Q: The target is an elongation factor EFG domain-containing protein from Eubacteriales.

Target sequence: MAFKIAGSMAFKDAMKKAGGILLEPIMKVIVVVPEDYMGDVIGNINSRRGRIEGMEARSGAQEIRAFVPLSEMFGYATDLRSRTQGRGNYSMEFDHYEQCPKSIQDKVIADAK

Starting nanobody sequence: QLQLVESGGGLVQAGGSLRLSCTASGFTSSMGWFRQGPGKEREFVASISASGRSTYYADSVKGRFTISRDNAKNTLYLQMNSLKSEDTAVYYCAASIERFSGGFILFEYWGKGTRVTVSS

Structure prediction before any mutation:
């Protein structure tokens, strides 16, 4: 039986969660970095449940396009600057919703308590 | 317990239109439509924010379907235009009552569904 929401009503709400579908927003993320940092940036995107869509060379830099869940983008600006010694930048925009993996669904619901 | 009751399904020829309605018996936050075709898993069709100002669509229906809501009547709508045979499915109304950080939407409450059949 799944649980969510802190407080006195949590058991009633947990009983209602059977069969729920949790959607998360997926962001299209574009990262531009010097080539020397590309491996570290790709690894970090992957660790954030990201999926690399493509990469292109651009005048001494690499443009990396990926889809990353919004919840995994927390702190990304600071992390990217640190990993690239201030030379990386990124943009993101909402792209679509996806159903969460079960493990993420369980974690998000548990943390909402 | 929150209950969702869909209506408006039926048989329609390809190229035609249908409007689905869903009445909620109580408070809802985000609402949406899902559908399940023969032998397929339930799939997302469209969602709308609690205020009605933000809408999102699956690529397969974008430009053809319009989701809307009338909060005074606790009613969700799906206007389906330019219907195709692949739109044949049971359409489910779904609702969330909670907000999550990170933009998650949990659709926990479901109607029994309304059948839409698009003949070629």
């Amino acid at each position: 039986m799944a649980f969510k929401i802190a407080g006195s009503m949590a058991f009633k709400d947990a009983m209602k969660k059977a069969g729920g579908i949790l959607l998360e927003p997926i962001m299209k993320v574009i990262v531009v970095v010097p080539e020397d940092y590309m491996g570290d940036v790709i690894g970090n995107i992957n660790s954030r449940r990201g999926r690399i869509e493509g990469m292109e060379a651009r005048s001494g830099a690499q443009e990396i396009r990926a889809f990353v869940p919004l919840s995994e983008m927390f702190g990304y600006a600071t992390d990217l600057r640190s990993r690239t010694q201030g030379r990386g930048n990124y943009s993101m925009e909402f792209d679509h919703y996806e159903q969460c993996p079960k493990s993420i669904q369980d974690k998000v619901i548990a943390d909402a308590k | 317990q929150l209950q969702l009751v869909e209506s408006g399904g039926g048989l329609v020829q390809a190229g035609g239109s249908l409007r689905l309605s869903c009445t909620a018996s109580g408070f809802t936050s985000s609402m949406g439509w899902f559908r399940q075709g023969p032998g397929k898993e339930r799939e997302f069709v469209a969602s709308i924010s609690a205020s009605g100002r933000s809408t999102y669509y699956a690529d397969s229906v974008k430009g053809r379907f319009t989701i809307s809501r009338d909060n005074a009547k606790n009613t969700l709508y799906l206007q389906m235009n330019s219907l195709k045979s692949e739109d044949t499915a049971v359409y489910y109304c779904a609702a969330s009552i909670e907000r999550f950080s990170g933009g998650f939407i949990l659709f926990e409450y479901w109607g029994k569904g309304t059948r839409v059949t698009v003949s070629s």

A: All the structures and binding effects here are computed predictions, not measurements.

Q: Numbering sequentially along each chain, binder Phe104 lies against target Leu22, Glu24, Ser71, Cys100 and Val108. What does Phe104 to Trp do?

A: Computed binding stays about level, so the starting design remains the incumbent. Trp trades target Val108 for Ile5, suggesting that a larger ring fits but adds little.

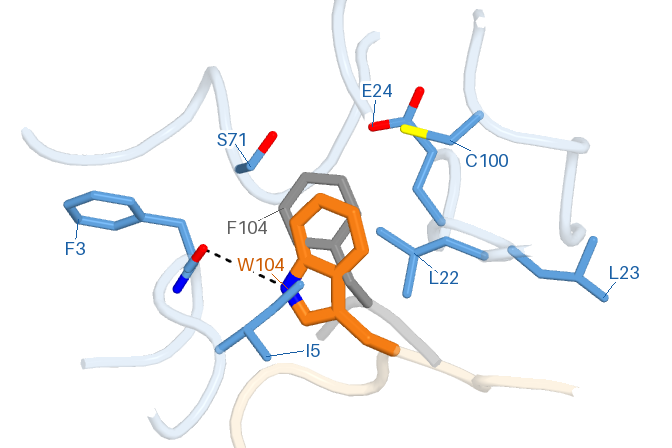
Binder Phe104 to Trp, with the old side chain gray, the new one orange, and target residues including Leu22 and Glu24 blue. Each close-up shows one of several predicted models, with close polar atoms joined by dashes; a bond that most other predictions lack is treated as absent in the text.

Q: Binder Gly102 grazes target Pro25 and Leu70, and Gly103 grazes Pro25 and Tyr97. What about Gly102 to Leu, Gly103 to Leu and Phe104 to Leu?

A: The variant ranks about the same and is not kept. Leu102 finds no lasting partner, Leu103 meets target Phe3 and Leu70, and Leu104 meets Phe3, Leu22 and Glu24. New contacts along this loop may offset the lost ring.

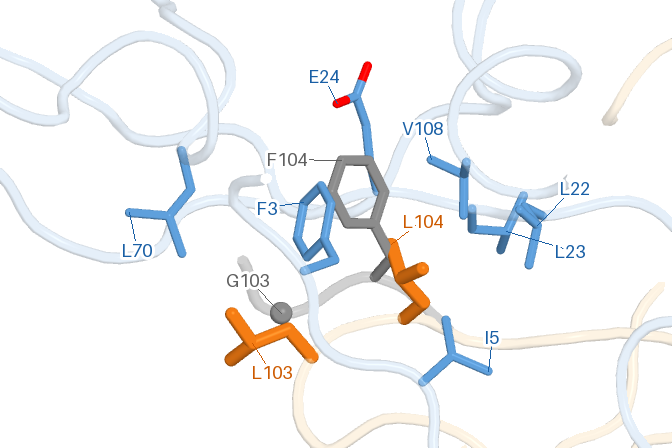
Binder Phe104 to Leu and Gly103 to Leu, with target Phe3, Leu22 and Leu70.

Q: Binder Tyr56 rests on target Phe94 and Tyr97. How does Tyr56 to Leu fare?

A: It is predicted to destabilize the complex. Leu keeps target Tyr97 but loses Phe94, probably because it cannot span both aromatic residues as a broad ring can.

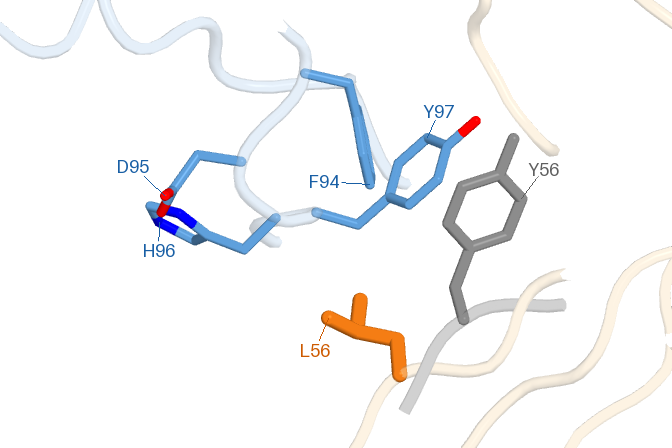
Binder Tyr56 to Leu, beside target Phe94 and Tyr97.

Q: Binder Phe100 touches target Ala112, and Glu108 skims target Gly20. What follows from Phe100 to Asn, Phe104 to Ile and Glu108 to Gln?

A: The variant ranks lower. It cannot be placed reliably on the target. Losing two rings may cost hydrophobic packing, but the edits' effects are mixed together.

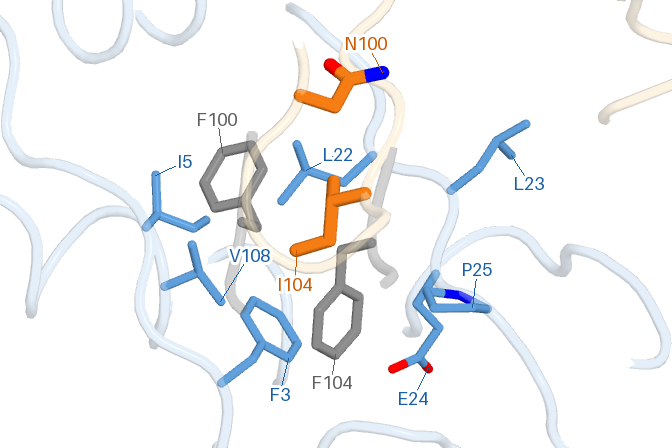
Binder Phe104 to Ile and Phe100 to Asn, with target Leu22, Glu24 and Val108.

Q: And Phe104 to Ile alone, replacing the ring against target Leu22 and Val108?

A: Computed binding goes down sharply, and the binding geometry is uncertain. Since Leu was tolerated here alongside other edits, Ile's branching close to the backbone may matter as well as the missing ring.

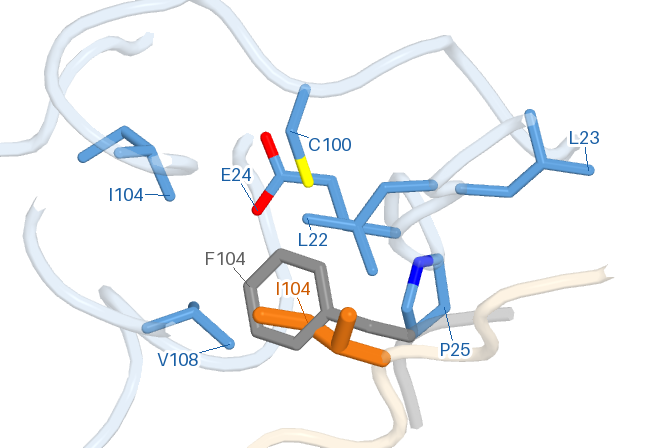
Binder Phe104 to Ile, with target Leu22, Cys100 and Val108.

Q: Binder Phe107 packs against target Leu23 and shares a backbone hydrogen bond with target Ile21. What about Phe107 to Thr, plus Gly102 to Val and Glu108 to Tyr at the interface's edge?

A: The modelled interaction gets much weaker. No dependable pose emerges. Thr can still make backbone bonds, so lost coverage of target Leu23 is a plausible cause, though not an isolated one.

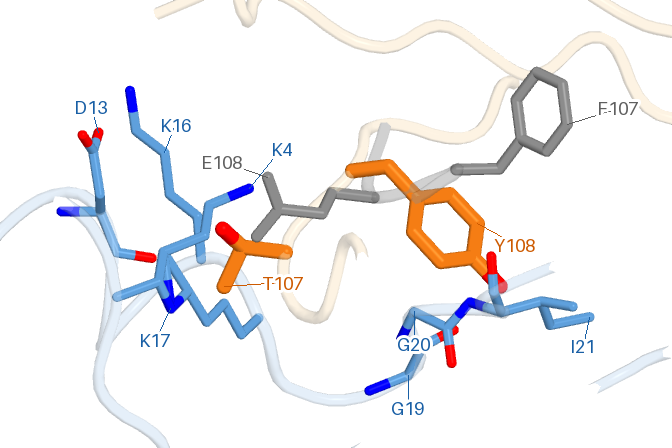
Binder Glu108 to Tyr and Phe107 to Thr, overlaid on the incumbent's pose near target Gly20 and Ile21.

Q: Binder Glu98 forms a salt bridge with target Lys4, Leu106 touches target Gly20 and Leu22, and Tyr109 has no stable partner. What about Glu98 to Asp, Leu106 to Met and Tyr109 to Trp?

A: The ranking hardly moves, and the incumbent stays. The shorter Asp loses the salt bridge, Met adds target Met15 and Ile109, and Trp remains unengaged. Gains and losses may cancel, or each may be minor.

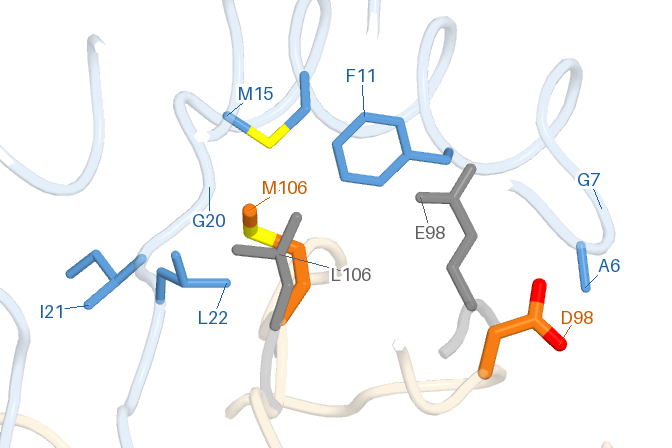
Binder Leu106 to Met and Glu98 to Asp, with target Met15, Gly20 and Leu22.

Q: What does Phe104 to Tyr do, at the ring between target Leu22, Glu24, Ser71, Cys100 and Val108?

A: It is predicted to stabilize the complex and becomes the incumbent. Tyr keeps those partners except Ser71, while binder Arg42 gains target Ile21 and binder Arg99 gains target Phe3. Tyr likely preserves the ring's fit, and its hydroxyl may suit a partly polar site, but no hydrogen bond from it appears to explain the gain.

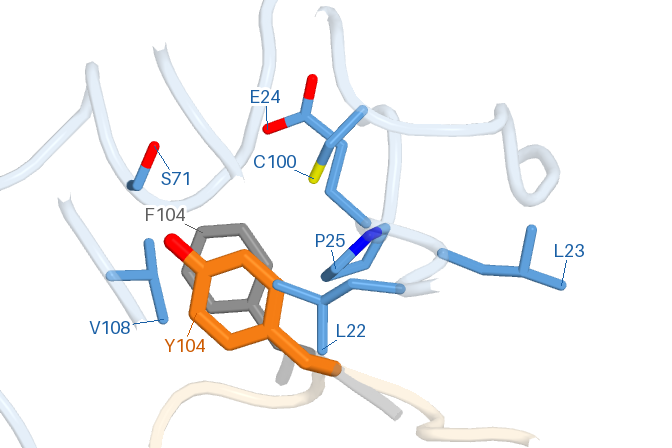
Binder Phe104 to Tyr, among target Leu22, Glu24, Cys100 and Val108.

Q: Binder Phe100 now sits against target Ile5, Phe11, Leu22 and Val108. What about Phe100 to Leu?

A: Computed binding is essentially unchanged, and the edit is not kept. Leu only brushes target Leu22, so the ring's packing seems dispensable.

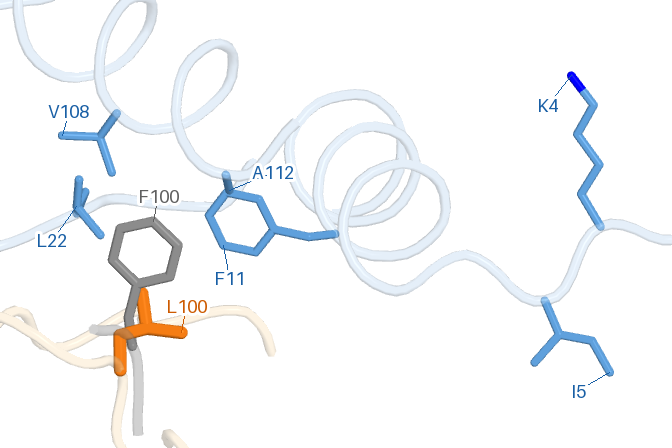
Binder Phe100 to Leu, with target Ile5, Phe11 and Leu22.

Q: Binder Tyr104 contacts target Leu22, Glu24, Cys100 and Val108. How does Tyr104 to Asp fare?

A: It ranks far lower, with no trustworthy placement. Asp removes the ring and would put a negative charge near target Glu24 and nonpolar side chains, both probably costly.

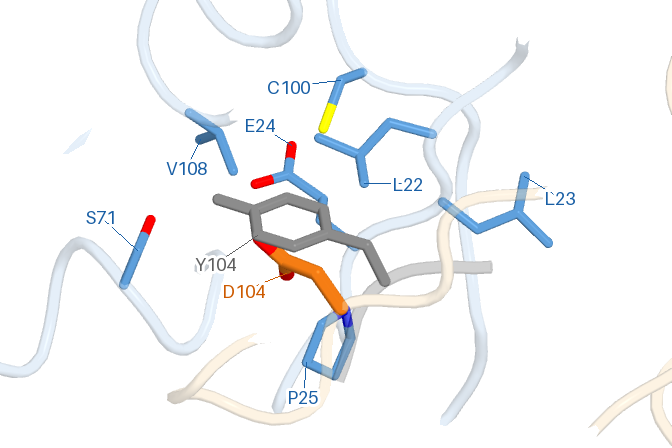
Binder Tyr104 to Asp, with target Leu22, Glu24 and Val108.

Q: Binder Ile105 pairs its backbone with target Leu23 and touches Tyr97. Phe107 still bonds to target Ile21, and Glu108 now skims target Ala14. What about Ile105 to Tyr, Phe107 to Arg and Glu108 to Met?

A: They are predicted to destabilize the complex greatly. The new contacts are uncertain. Extra bulk and charge on the backbone-paired stretch may disrupt it, though no single edit can be blamed.

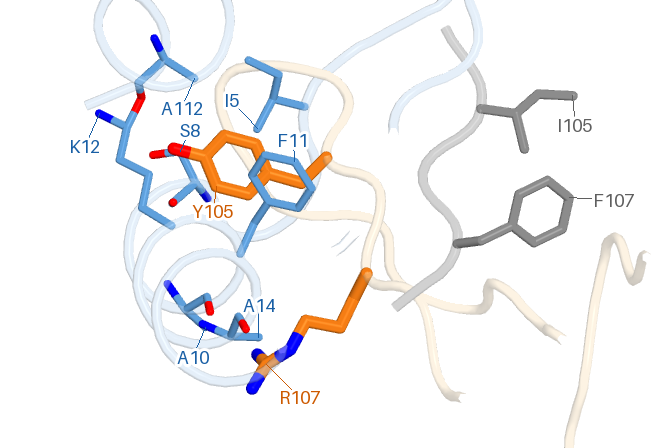
Binder Ile105 to Tyr and Phe107 to Arg, overlaid on the incumbent's pose, with target Phe11 and Ala14.

Q: Binder Ser101 grazes target Phe3, Lys4 and Ile5, and Gly102 grazes Pro25 and Leu70. Binder Leu106 lies on target Phe11, Met15, Gly20 and Leu22. What about Ser101 to Asp, Gly102 to Gln and Leu106 to Val?

A: The modelled interaction holds steady, leaving the incumbent in place. Asp has no lasting contact, Gln stays peripheral, and Val keeps target Phe11, Met15 and Leu22. A smaller hydrophobic side chain apparently suffices there.

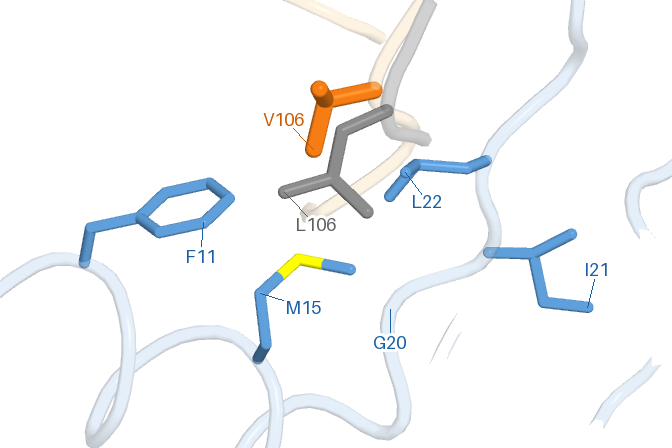
Binder Leu106 to Val, with target Phe11, Met15 and Leu22.

Q: Binder Glu98 now lacks a steady partner, while Tyr104 and Leu106 share target Leu22. What comes of Glu98 to Arg, Tyr104 to Arg and Leu106 to Ile?

A: Computed binding goes down steeply, and no pose is reliable. A charge replacing the ring at 104 is the likely problem, as with Asp, but the other edits may contribute.

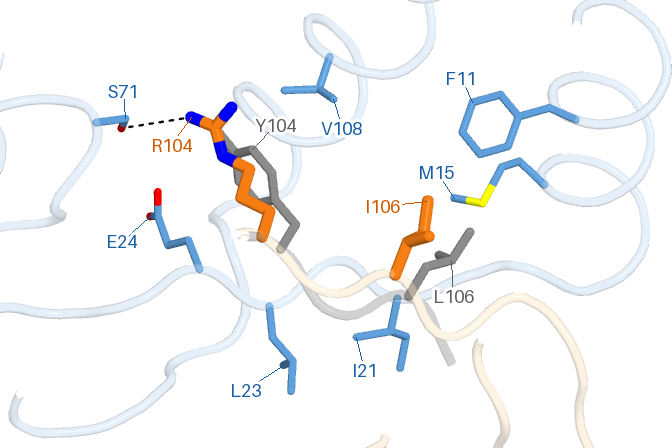
Binder Tyr104 to Arg and Leu106 to Ile, with target Met15, Glu24 and Val108.

Q: Binder Phe100 and Leu106 both contact target Phe11 and Leu22, and Glu108 just reaches target Ala14. What about Phe100 to Leu, Leu106 to Val and Glu108 to Lys?

A: This variant ranks far higher and becomes the incumbent. Leu100 meets target Phe11, Leu22 and Ala112, Val106 meets Met15 and Leu22, and Lys108 lies against Met15. Binder Phe44 gains target Gln99, Ile105 adds packing on target Leu23, and Trp110 hydrogen-bonds to target Ala18's backbone.

Smaller side chains may let the loop seat more closely, while Lys offers a long hydrocarbon stem. The Leu and Val edits brought no gain earlier, but Lys is never tried alone, so the credit belongs to the combination.

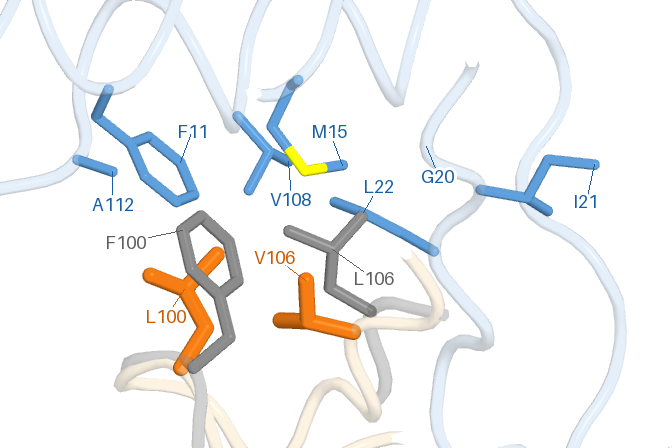
Binder Phe100 to Leu and Leu106 to Val, with target Phe11, Met15, Leu22 and Ala112.

Q: Binder Ser54 makes no consistent target contact. What does Ser54 to Arg do?

A: Predicted binding stays much the same, and Ser is retained. Arg finds no partner either, presumably because it lies outside the interface.

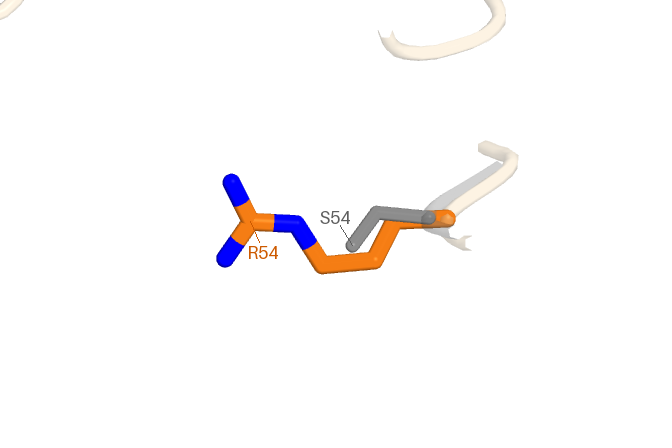
Binder Ser54 to Arg, with no target residue close enough to draw.

Q: Binder Arg99 hydrogen-bonds to target Tyr97, while Tyr104 and Phe107 cover target Leu22 and Leu23 respectively. What about Arg99 to Lys, Tyr104 to Ala and Phe107 to Leu?

A: The modelled interaction gets far weaker. Its geometry is unresolved, but shrinking both aromatic side chains probably removes much of the packing.

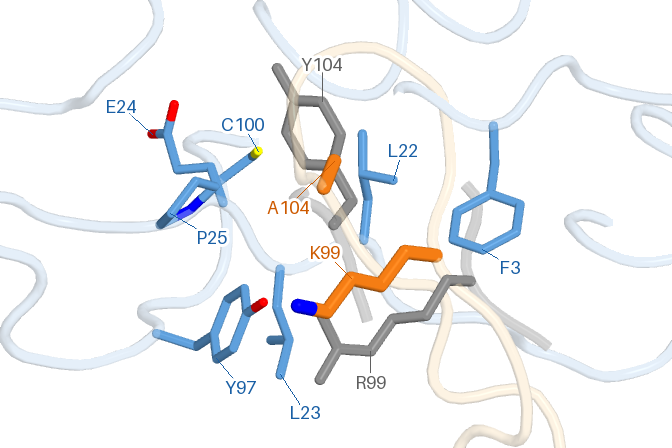
Binder Tyr104 to Ala and Arg99 to Lys, with target Leu22, Glu24 and Tyr97.

Q: Binder Tyr56 touches target Phe94, His96 and Tyr97, Tyr104 sits by target Leu22, and Ile105 spans target Leu23 and Tyr97. What about Tyr56 to Pro, Tyr104 to Leu and Ile105 to Trp?

A: The variant ranks much lower and has no convincing pose. Pro may distort the backbone, Leu may pack less fully, and Trp may crowd its site, but these effects cannot be separated.

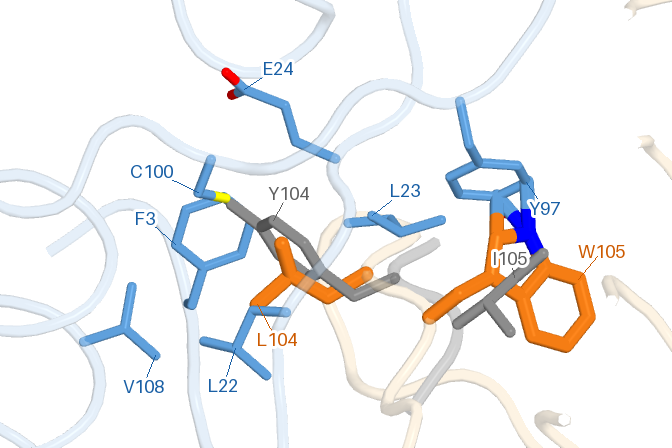
Binder Tyr104 to Leu and Ile105 to Trp, with target Leu22, Leu23 and Tyr97.

Q: What about Tyr56 to Phe, Tyr104 to Phe and Phe107 to Thr, at the rings on target Phe94, Leu22 and Leu23 respectively?

A: Computed binding goes far down, leaving the contacts uncertain. The Tyr edits only remove hydroxyls, whereas Phe107 to Thr removes a ring and appeared in another large loss, making it the likeliest cause.

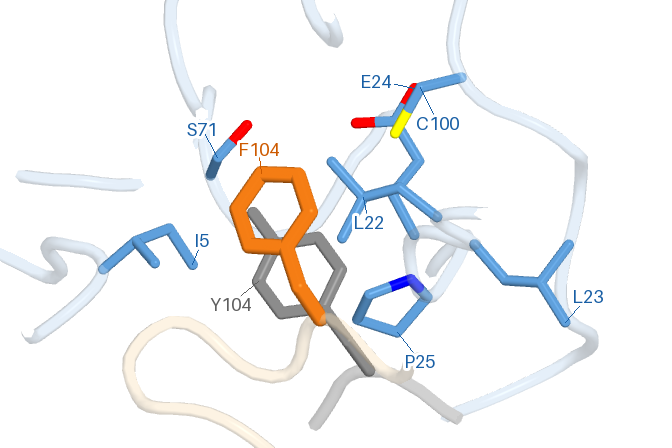
Binder Tyr104 to Phe, with target Leu22, Glu24 and Cys100.

Q: Which design ranks highest overall?

A: The one carrying Phe100 to Leu, Phe104 to Tyr, Leu106 to Val and Glu108 to Lys. It ranks far above the start, and its interface is confidently predicted.

Its sequence: QLQLVESGGGLVQAGGSLRLSCTASGFTSSMGWFRQGPGKEREFVASISASGRSTYYADSVKGRFTISRDNAKNTLYLQMNSLKSEDTAVYYCAASIERLSGGYIVFKYWGKGTRVTVSS

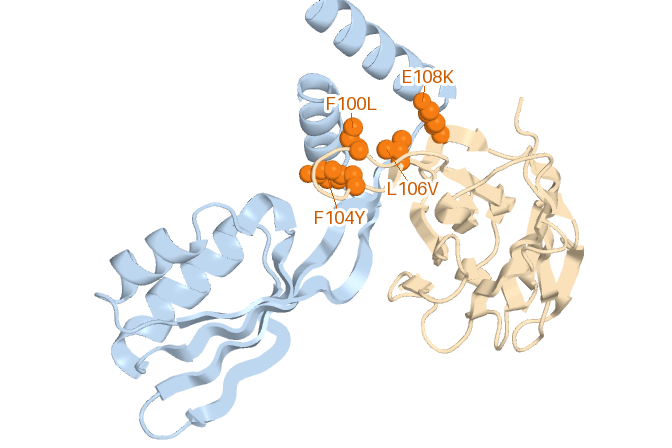
The whole final complex, with the target pale blue, the binder pale orange and side chains that differ from the start as orange spheres.

Q: What does this target want from a binder?

A: The predictions favor backbone pairing of binder Ile105 and Phe107 with target Leu23 and Ile21, surrounded by hydrophobic packing. They favor an aromatic ring at binder position 104, with Tyr the best tried, and Tyr56 against target Phe94 and Tyr97. Leu100, Val106 and Lys108 are favored as a set, covering target Phe11, Met15 and Leu22. Binder Phe34, Phe44 and Trp110 add packing on target Ile21 and Leu23, though they are never varied.

The predictions disfavor Ile or Asp at binder position 104 and Leu at 56. Every variant replacing Ile105 or Phe107 also ranks far lower, always alongside other edits, so keeping both is the cautious choice.